Engineer: The target is a DUF4265 domain-containing protein from Streptomyces: MESQQGATADEVVAVTPVDDGHYLVRLSPGFCRGIAAGDVIAYDERNKSARVVERGGNIAVQVFHARVPADVIESFKGNAATIGGRVDGELESLVVLTFPVRVGFPSIESLLATLPEDGVEWEYGNVFDEQGEPLTWWKDIA

The starting nanobody, numbered sequentially along its chain: EVQLVESGGGLVQAGGSLRLSCVASGITLTVSNVAWYRQPPGNERDWVATIKILRTSEADSVKGRFTVSRDNAKNTLYLQMNSLEPEDTATYYCWDLSYDIWGQGTLVTVSS

Structure prediction before any mutation:
Amino acid sequence: MESQQGATADEVVAVTPVDDGHYLVRLSPGFCRGIAAGDVIAYDERNKSARVVERGGNIAVQVFHARVPADVIESFKGNAATIGGRVDGELESLVVLTFPVRVGFPSIESLLATLPEDGVEWEYGNVFDEQGEPLTWWKDIA
Amino acid sequence: EVQLVESGGGLVQAGGSLRLSCVASGITLTVSNVAWYRQPPGNERDWVATIKILRTSEADSVKGRFTVSRDNAKNTLYLQMNSLEPEDTATYYCWDLSYDIWGQGTLVTVSS
């Protein structure tokens, strides 16, 4: 069953309740930072804030694109799937990807490099904090 | 094989400037996420700055004094450090997040 939102701002996050006040993130969000599909989060309704209780082992990538031909975007999504990624969300100018951490940053980055430099920006959704400091949680997963 | 080598450290008086270099081999730094860290004597490593493809970020304690940049032709990242203070004394390391590779470090000593 599709569960209720866990939004911290203007975005609705797809979650499934797993404990009192804890939620499993089902799909990596397109705008919320710090979380990805598979994470267990604790949500505080008063402060409309979430924190990660347990990492699910996935890397979220948010790809913003403008003026890129649709066939290039479709090919990119197919190539993401061949290395173990999946599309968790899509808008006209945004593709949200989820990769198991075992895929590896070099492979993810090689895939992203196939997109045109002009008109494309991408960000990891859960690798850096808001200050730009690396979160390093993936180094604890064997 | 992937290697990162820092250089440019040394002794400098307070208020002075240094530019550290991080030269990569075996990878292309222009599309990597790389961070500078420093380890003061007897302390933990602290984040200093991150450089991504399109933007940079600096820790609050060095913001306005330190700047990261890169030279794509030389596959080199720089940390420009201005207005140095004795509290900036540390071994400075560059870290490539993608390959989880650290350099050997370069010592910066800031004397009063």

Analyst: Every structure, gain, loss and tie here is a computational estimate, not a measurement.

Engineer: The first trial swaps binder arginine 55 to leucine and tyrosine 99 to glutamate. Arg55, in CDR2, forms salt bridges with target Glu121 and Glu123; Tyr99, in CDR3, rests on target Pro106. Does this strengthen or weaken the predicted complex?

Analyst: Neither, so the start stands. Leu55 only grazes target Glu123, and Glu99 target Pro106. The lost contacts don't explain the tie.

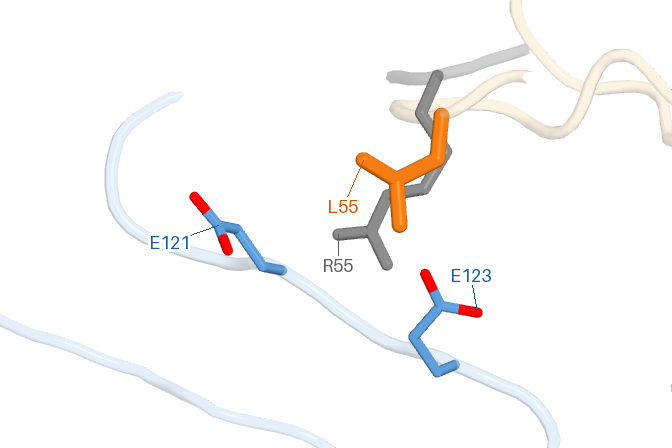
Arginine 55 to leucine beside target Glu121 and Glu123, with old side chains gray, new ones orange and target residues blue. Throughout, dashed lines are the polar contacts of just the one model drawn; the text goes by what most predictions agree on, which may be fewer bonds.

Engineer: Next, lysine 52 to arginine and serine 98 to alanine. Lys52 pairs with target Glu123 and touches Phe128, near positive Arg33; Ser98 touches target Pro106 and hydrogen-bonds to Glu109. Is predicted binding better or worse?

Analyst: Better, making this the best design so far. Arg52 keeps target Phe128 but loses the salt bridge, while Ala98 meets target Phe105. Nonpolar packing may outweigh the lost polar bonds, though neither swap is isolated.

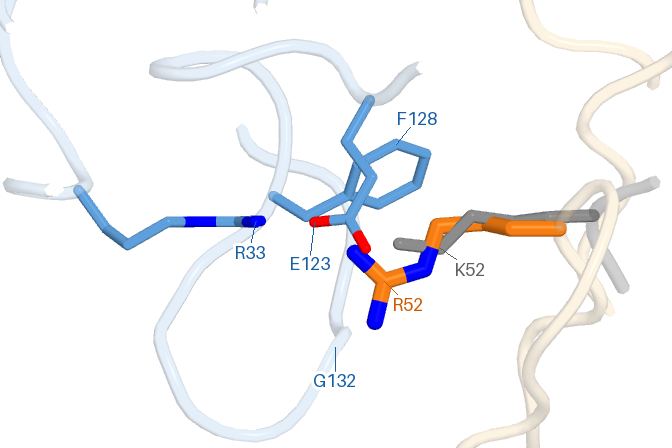
Lysine 52 to arginine, with target Arg33, Glu123 and Phe128.

Engineer: Now asparagine 33 to leucine and tyrosine 99 to valine. Binder Asn33, in CDR1, lies against target Phe128, and Tyr99 against Pro106. Does predicted binding go down?

Analyst: Yes, sharply. Leu33 adds target Phe105, Glu109 and Tyr124, but binder Leu97 loses target Phe105 and Val127, and Val99 hardly reaches Pro106. Leu33 may crowd its neighbor.

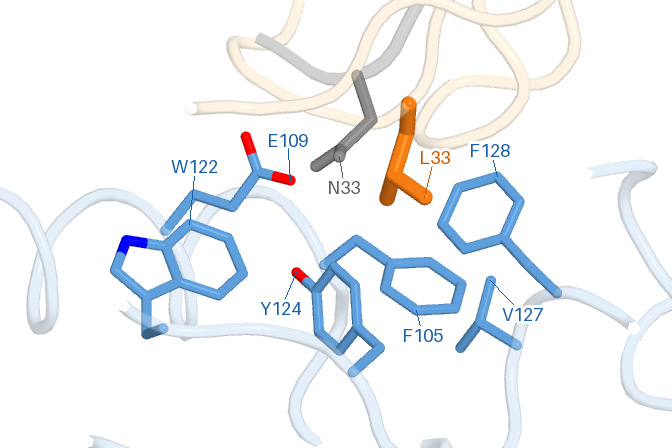
Asparagine 33 to leucine, with target Phe105, Glu109, Tyr124 and Phe128.

Engineer: Take threonine 50 to glycine and tyrosine 99 to lysine. Thr50 touches target Phe128 and hydrogen-bonds to Gly132's backbone; Tyr99 covers target Pro106. Stronger or weaker in the model?

Analyst: Far weaker. No reliable binding arrangement emerges, so the new contacts are unknown. Losing threonine's hydroxyl and methyl could remove an anchor, but Lys99 may also hurt.

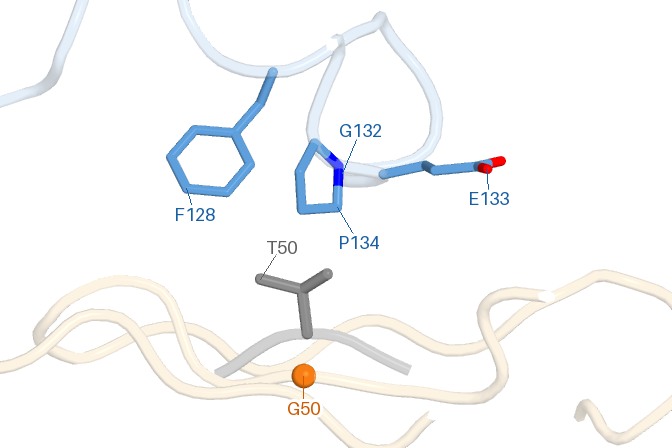
Threonine 50 to glycine, with target Phe128 and Gly132.

Engineer: What about valine 34 to methionine and leucine 54 to arginine? Val34 has no consistent target contact; Leu54 leans on target Glu121. Would predicted binding be better or worse?

Analyst: Better, and both swaps carry forward. Arg54 keeps target Glu121 and hydrogen-bonds to Glu117's backbone, while binder Tyr37 replaces Ala35 against target Pro134. Arginine plausibly suits this acidic patch, though Met34, still without steady contact, could help indirectly.

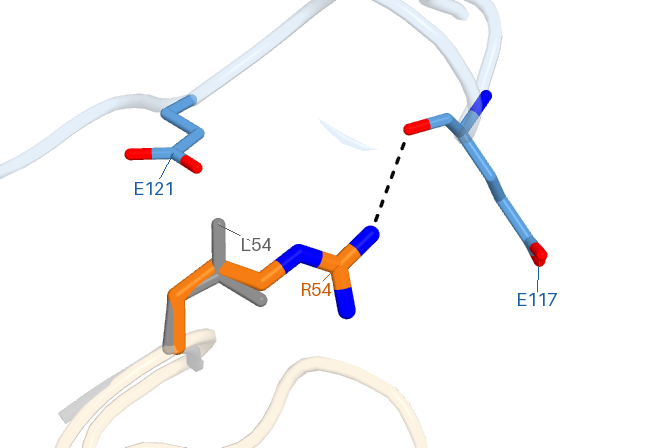
Leucine 54 to arginine, with target Glu117 and Glu121.

Engineer: Then asparagine 33 to isoleucine and leucine 97 to lysine. Asn33 touches target Phe128 and now hydrogen-bonds to Glu109; Leu97 nestles among target Phe105, Val127, Phe128 and Trp138. Does computed affinity fall?

Analyst: Yes, a long way. Ile33 meets target Trp122, Tyr124 and Phe128 but loses the hydrogen bond. Lys97 pairs with target Glu109 and touches Tyr124, keeping only Trp138 of its old partners. A salt bridge probably can't repay that lost hydrophobic packing.

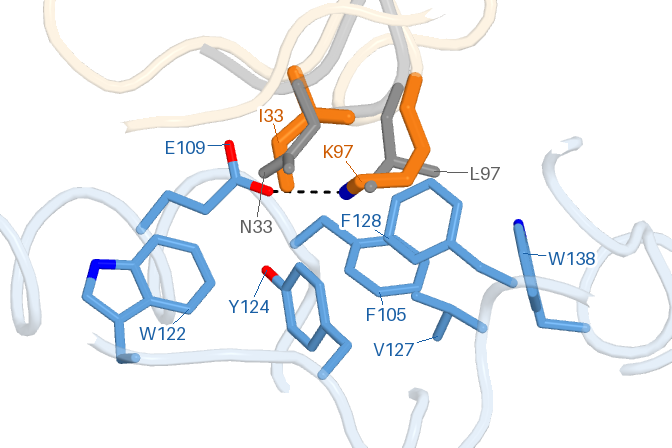
Leucine 97 to lysine and asparagine 33 to isoleucine, with target Phe105, Glu109, Phe128 and Trp138.

Engineer: Consider asparagine 33 to leucine with aspartate 100 to phenylalanine. Asn33 contacts target Glu109 and Phe128; Asp100 pairs with target Lys139. Is the modelled complex strengthened or weakened?

Analyst: Greatly weakened. Leu33 touches target Tyr124 and Phe128, and Phe100 target Thr136, Trp138 and Lys139. Both polar bonds vanish, and the added packing apparently doesn't compensate.

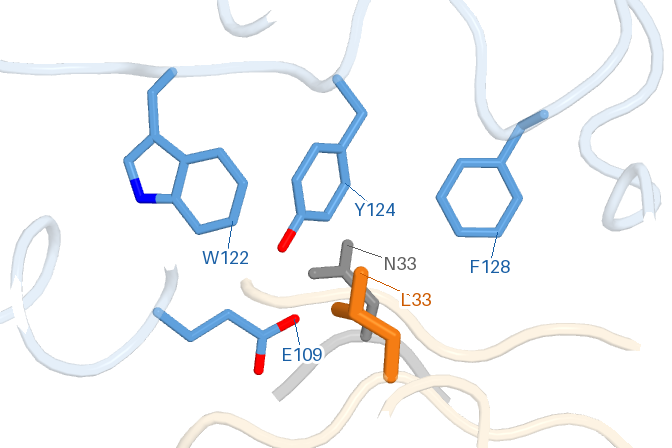
Asparagine 33 to leucine, with target Glu109, Tyr124 and Phe128.

Engineer: Next, tryptophan 95 to glutamine and leucine 97 to phenylalanine. Trp95 rests on target Pro134, and Leu97 in the hydrophobic cluster around target Phe105. Better or worse predicted binding?

Analyst: Worse, apparently. Phe97 keeps leucine's partners and adds target Tyr124, but Gln95 finds no lasting contact. Losing the ring against proline is a plausible cost.

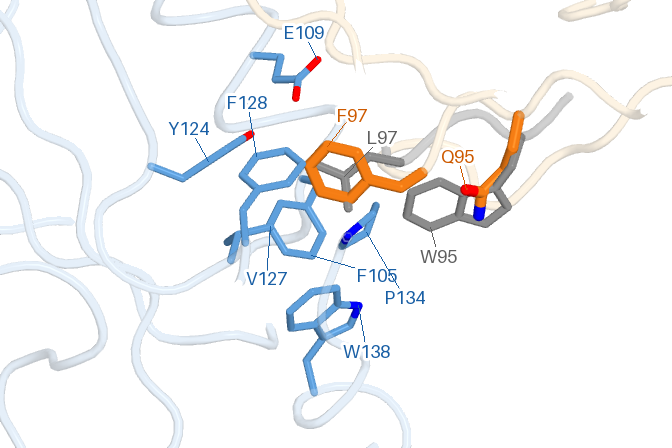
Leucine 97 to phenylalanine and tryptophan 95 to glutamine, with target Phe105, Tyr124 and Pro134.

Engineer: Now threonine 30 to glutamine and isoleucine 53 to glutamine. Thr30 brushes target Glu117; Ile53 lies on target Trp122. Does predicted binding drop?

Analyst: No, it stays level, and neither swap is kept. Gln30 has no stable contact, while Gln53 stays on target Trp122 and adds hydrogen bonds, including to its backbone. These may only replace bonds to water.

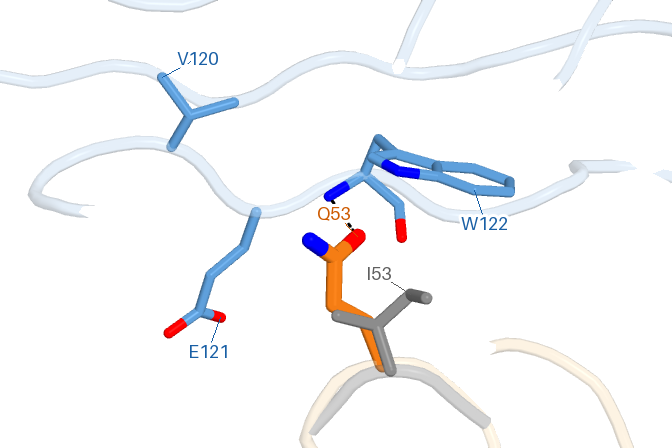
Isoleucine 53 to glutamine, with target Glu121 and Trp122.

Engineer: In CDR1, take leucine 29 to isoleucine, threonine 30 to lysine and valine 31 to arginine. Leu29 has no regular contact, Thr30 skims target Glu117, and Val31 touches target Ala113. Does this strengthen or weaken the computed complex?

Analyst: Strengthens it, giving the best design so far. Lys30 forms a salt bridge with target Glu117; Arg31 lies against that glutamate and hydrogen-bonds to target Val120's backbone. Ile29 still makes no steady contact, and binder Asn33 loses its bond to target Glu109. Charge matching probably drives the gain.

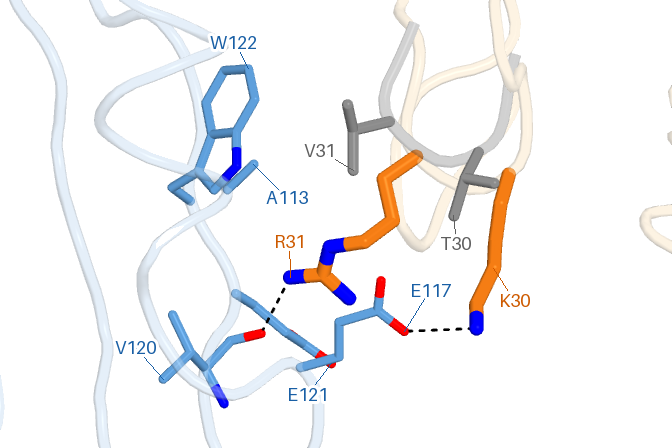
Valine 31 to arginine and threonine 30 to lysine, with target Ala113, Glu117 and Val120.

Engineer: How about isoleucine 53 to leucine, where it touches target Trp122, and leucine 97 to phenylalanine, in the target's hydrophobic cluster? Is modelled binding better or worse?

Analyst: Neither, so nothing carries forward. Leu53 shifts to target Glu121, and Phe97 trades target Phe128 for Tyr124. Phenylalanine seems tolerated, which points toward Gln95 in the earlier loss.

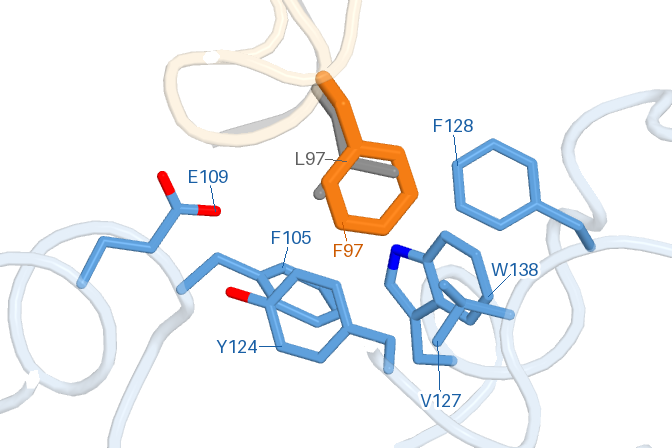
Leucine 97 to phenylalanine, with target Phe105, Tyr124, Phe128 and Trp138.

Engineer: In CDR2, take threonine 50 to asparagine, isoleucine 53 to threonine and arginine 55 to phenylalanine. They contact target Phe128 and Gly132, Trp122, and Glu123, respectively. Does predicted affinity decline?

Analyst: Yes. Asn50 keeps the hydrogen bond to target Gly132 but leaves Phe128. Thr53 hydrogen-bonds to target Trp122 and Glu123, while Phe55 touches Glu123 without a salt bridge. Since other trials tolerate changes at binder positions 53 and 55, Asn50 is the likeliest cause.

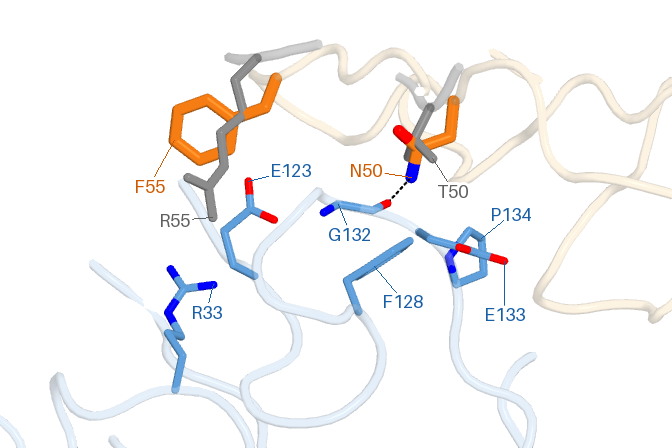
Threonine 50 to asparagine and arginine 55 to phenylalanine, with target Glu123, Phe128 and Gly132.

Engineer: Next, arginine 52 to glutamate and leucine 97 to glycine. Both old residues touch target Phe128, and Leu97 also Phe105, Val127 and Trp138. Stronger or weaker, as predicted?

Analyst: Weaker. Glu52 retains target Phe128, but Gly97 scarcely reaches Phe105, and binder Arg55 loses its salt bridge. Glycine probably leaves a hollow, and glutamate may suit the acidic neighborhood poorly.

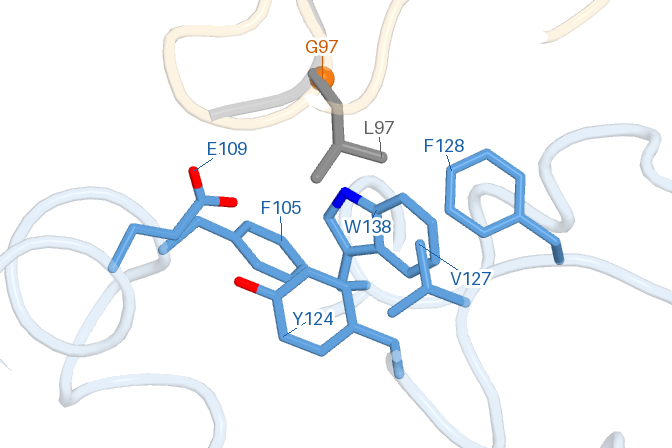
Leucine 97 to glycine, with target Phe105, Val127, Phe128 and Trp138.

Engineer: And arginine 52 to glutamine with isoleucine 53 to valine, which lie against target Phe128 and Trp122 respectively? Better or worse expected binding?

Analyst: Neither, it should be similar, so Arg52 and Ile53 stay. Gln52 keeps target Phe128; Val53 keeps Trp122 and adds Glu121. Positive charge at binder position 52 seems dispensable.

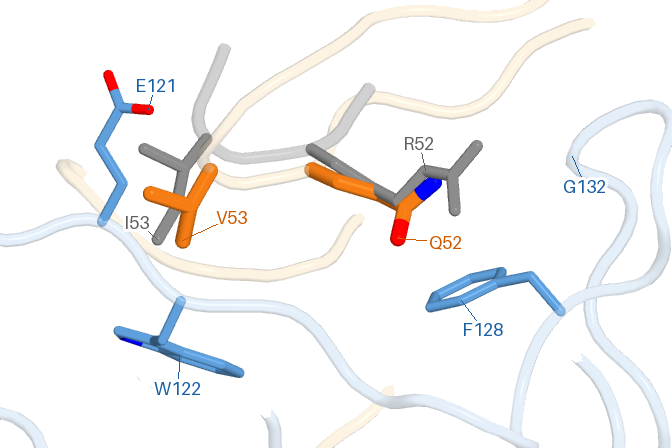
Isoleucine 53 to valine and arginine 52 to glutamine, with target Glu121, Trp122 and Phe128.

Engineer: Take arginine 31 to serine and asparagine 33 to threonine. Arg31 contacts target Glu117 and Val120's backbone; Asn33 touches target Phe128. Does predicted binding go down?

Analyst: Yes, it does. Thr33 keeps target Phe128, but Ser31 only grazes Trp122. Serine is probably too short to replace arginine, though threonine may share the blame.

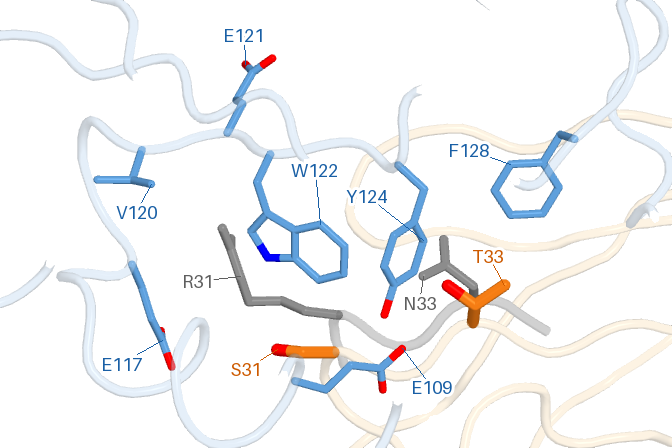
Asparagine 33 to threonine and arginine 31 to serine, with target Glu117, Val120, Trp122 and Phe128.

Engineer: Which design is best overall?

Analyst: The one carrying Ile29, Lys30, Arg31, Met34, Arg52, Arg54 and Ala98, predicted to bind far better than the start: EVQLVESGGGLVQAGGSLRLSCVASGITIKRSNMAWYRQPPGNERDWVATIRIRRTSEADSVKGRFTVSRDNAKNTLYLQMNSLEPEDTATYYCWDLAYDIWGQGTLVTVSS

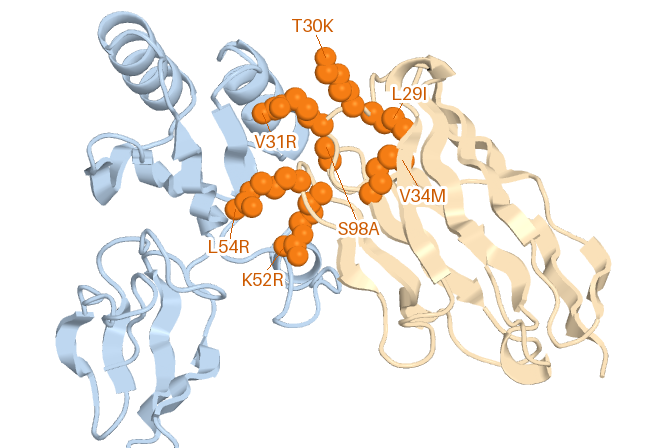
The final complex, target pale blue and binder pale orange, with side chains that differ from the start as orange spheres.

Engineer: What does this target want from a binder?

Analyst: The predictions favor long, positive side chains at binder positions 30, 31 and 54, facing target Glu117 and Glu121, and leucine or phenylalanine at 97, against target Phe105, Val127 and Trp138, with Ala98 alongside. They favor keeping binder Thr50 at target Phe128 and Gly132, Trp95 at target Pro134, and Asp100 opposite target Lys139. Framework Tyr37 and Trp47 also cover target Pro134 in the model, while binder positions 52, 53 and 55 look more forgiving.

They disfavor lysine or glycine at binder position 97, and replacing Asn33, especially with leucine or isoleucine. Since these swaps all come in combinations, each preference is an inference.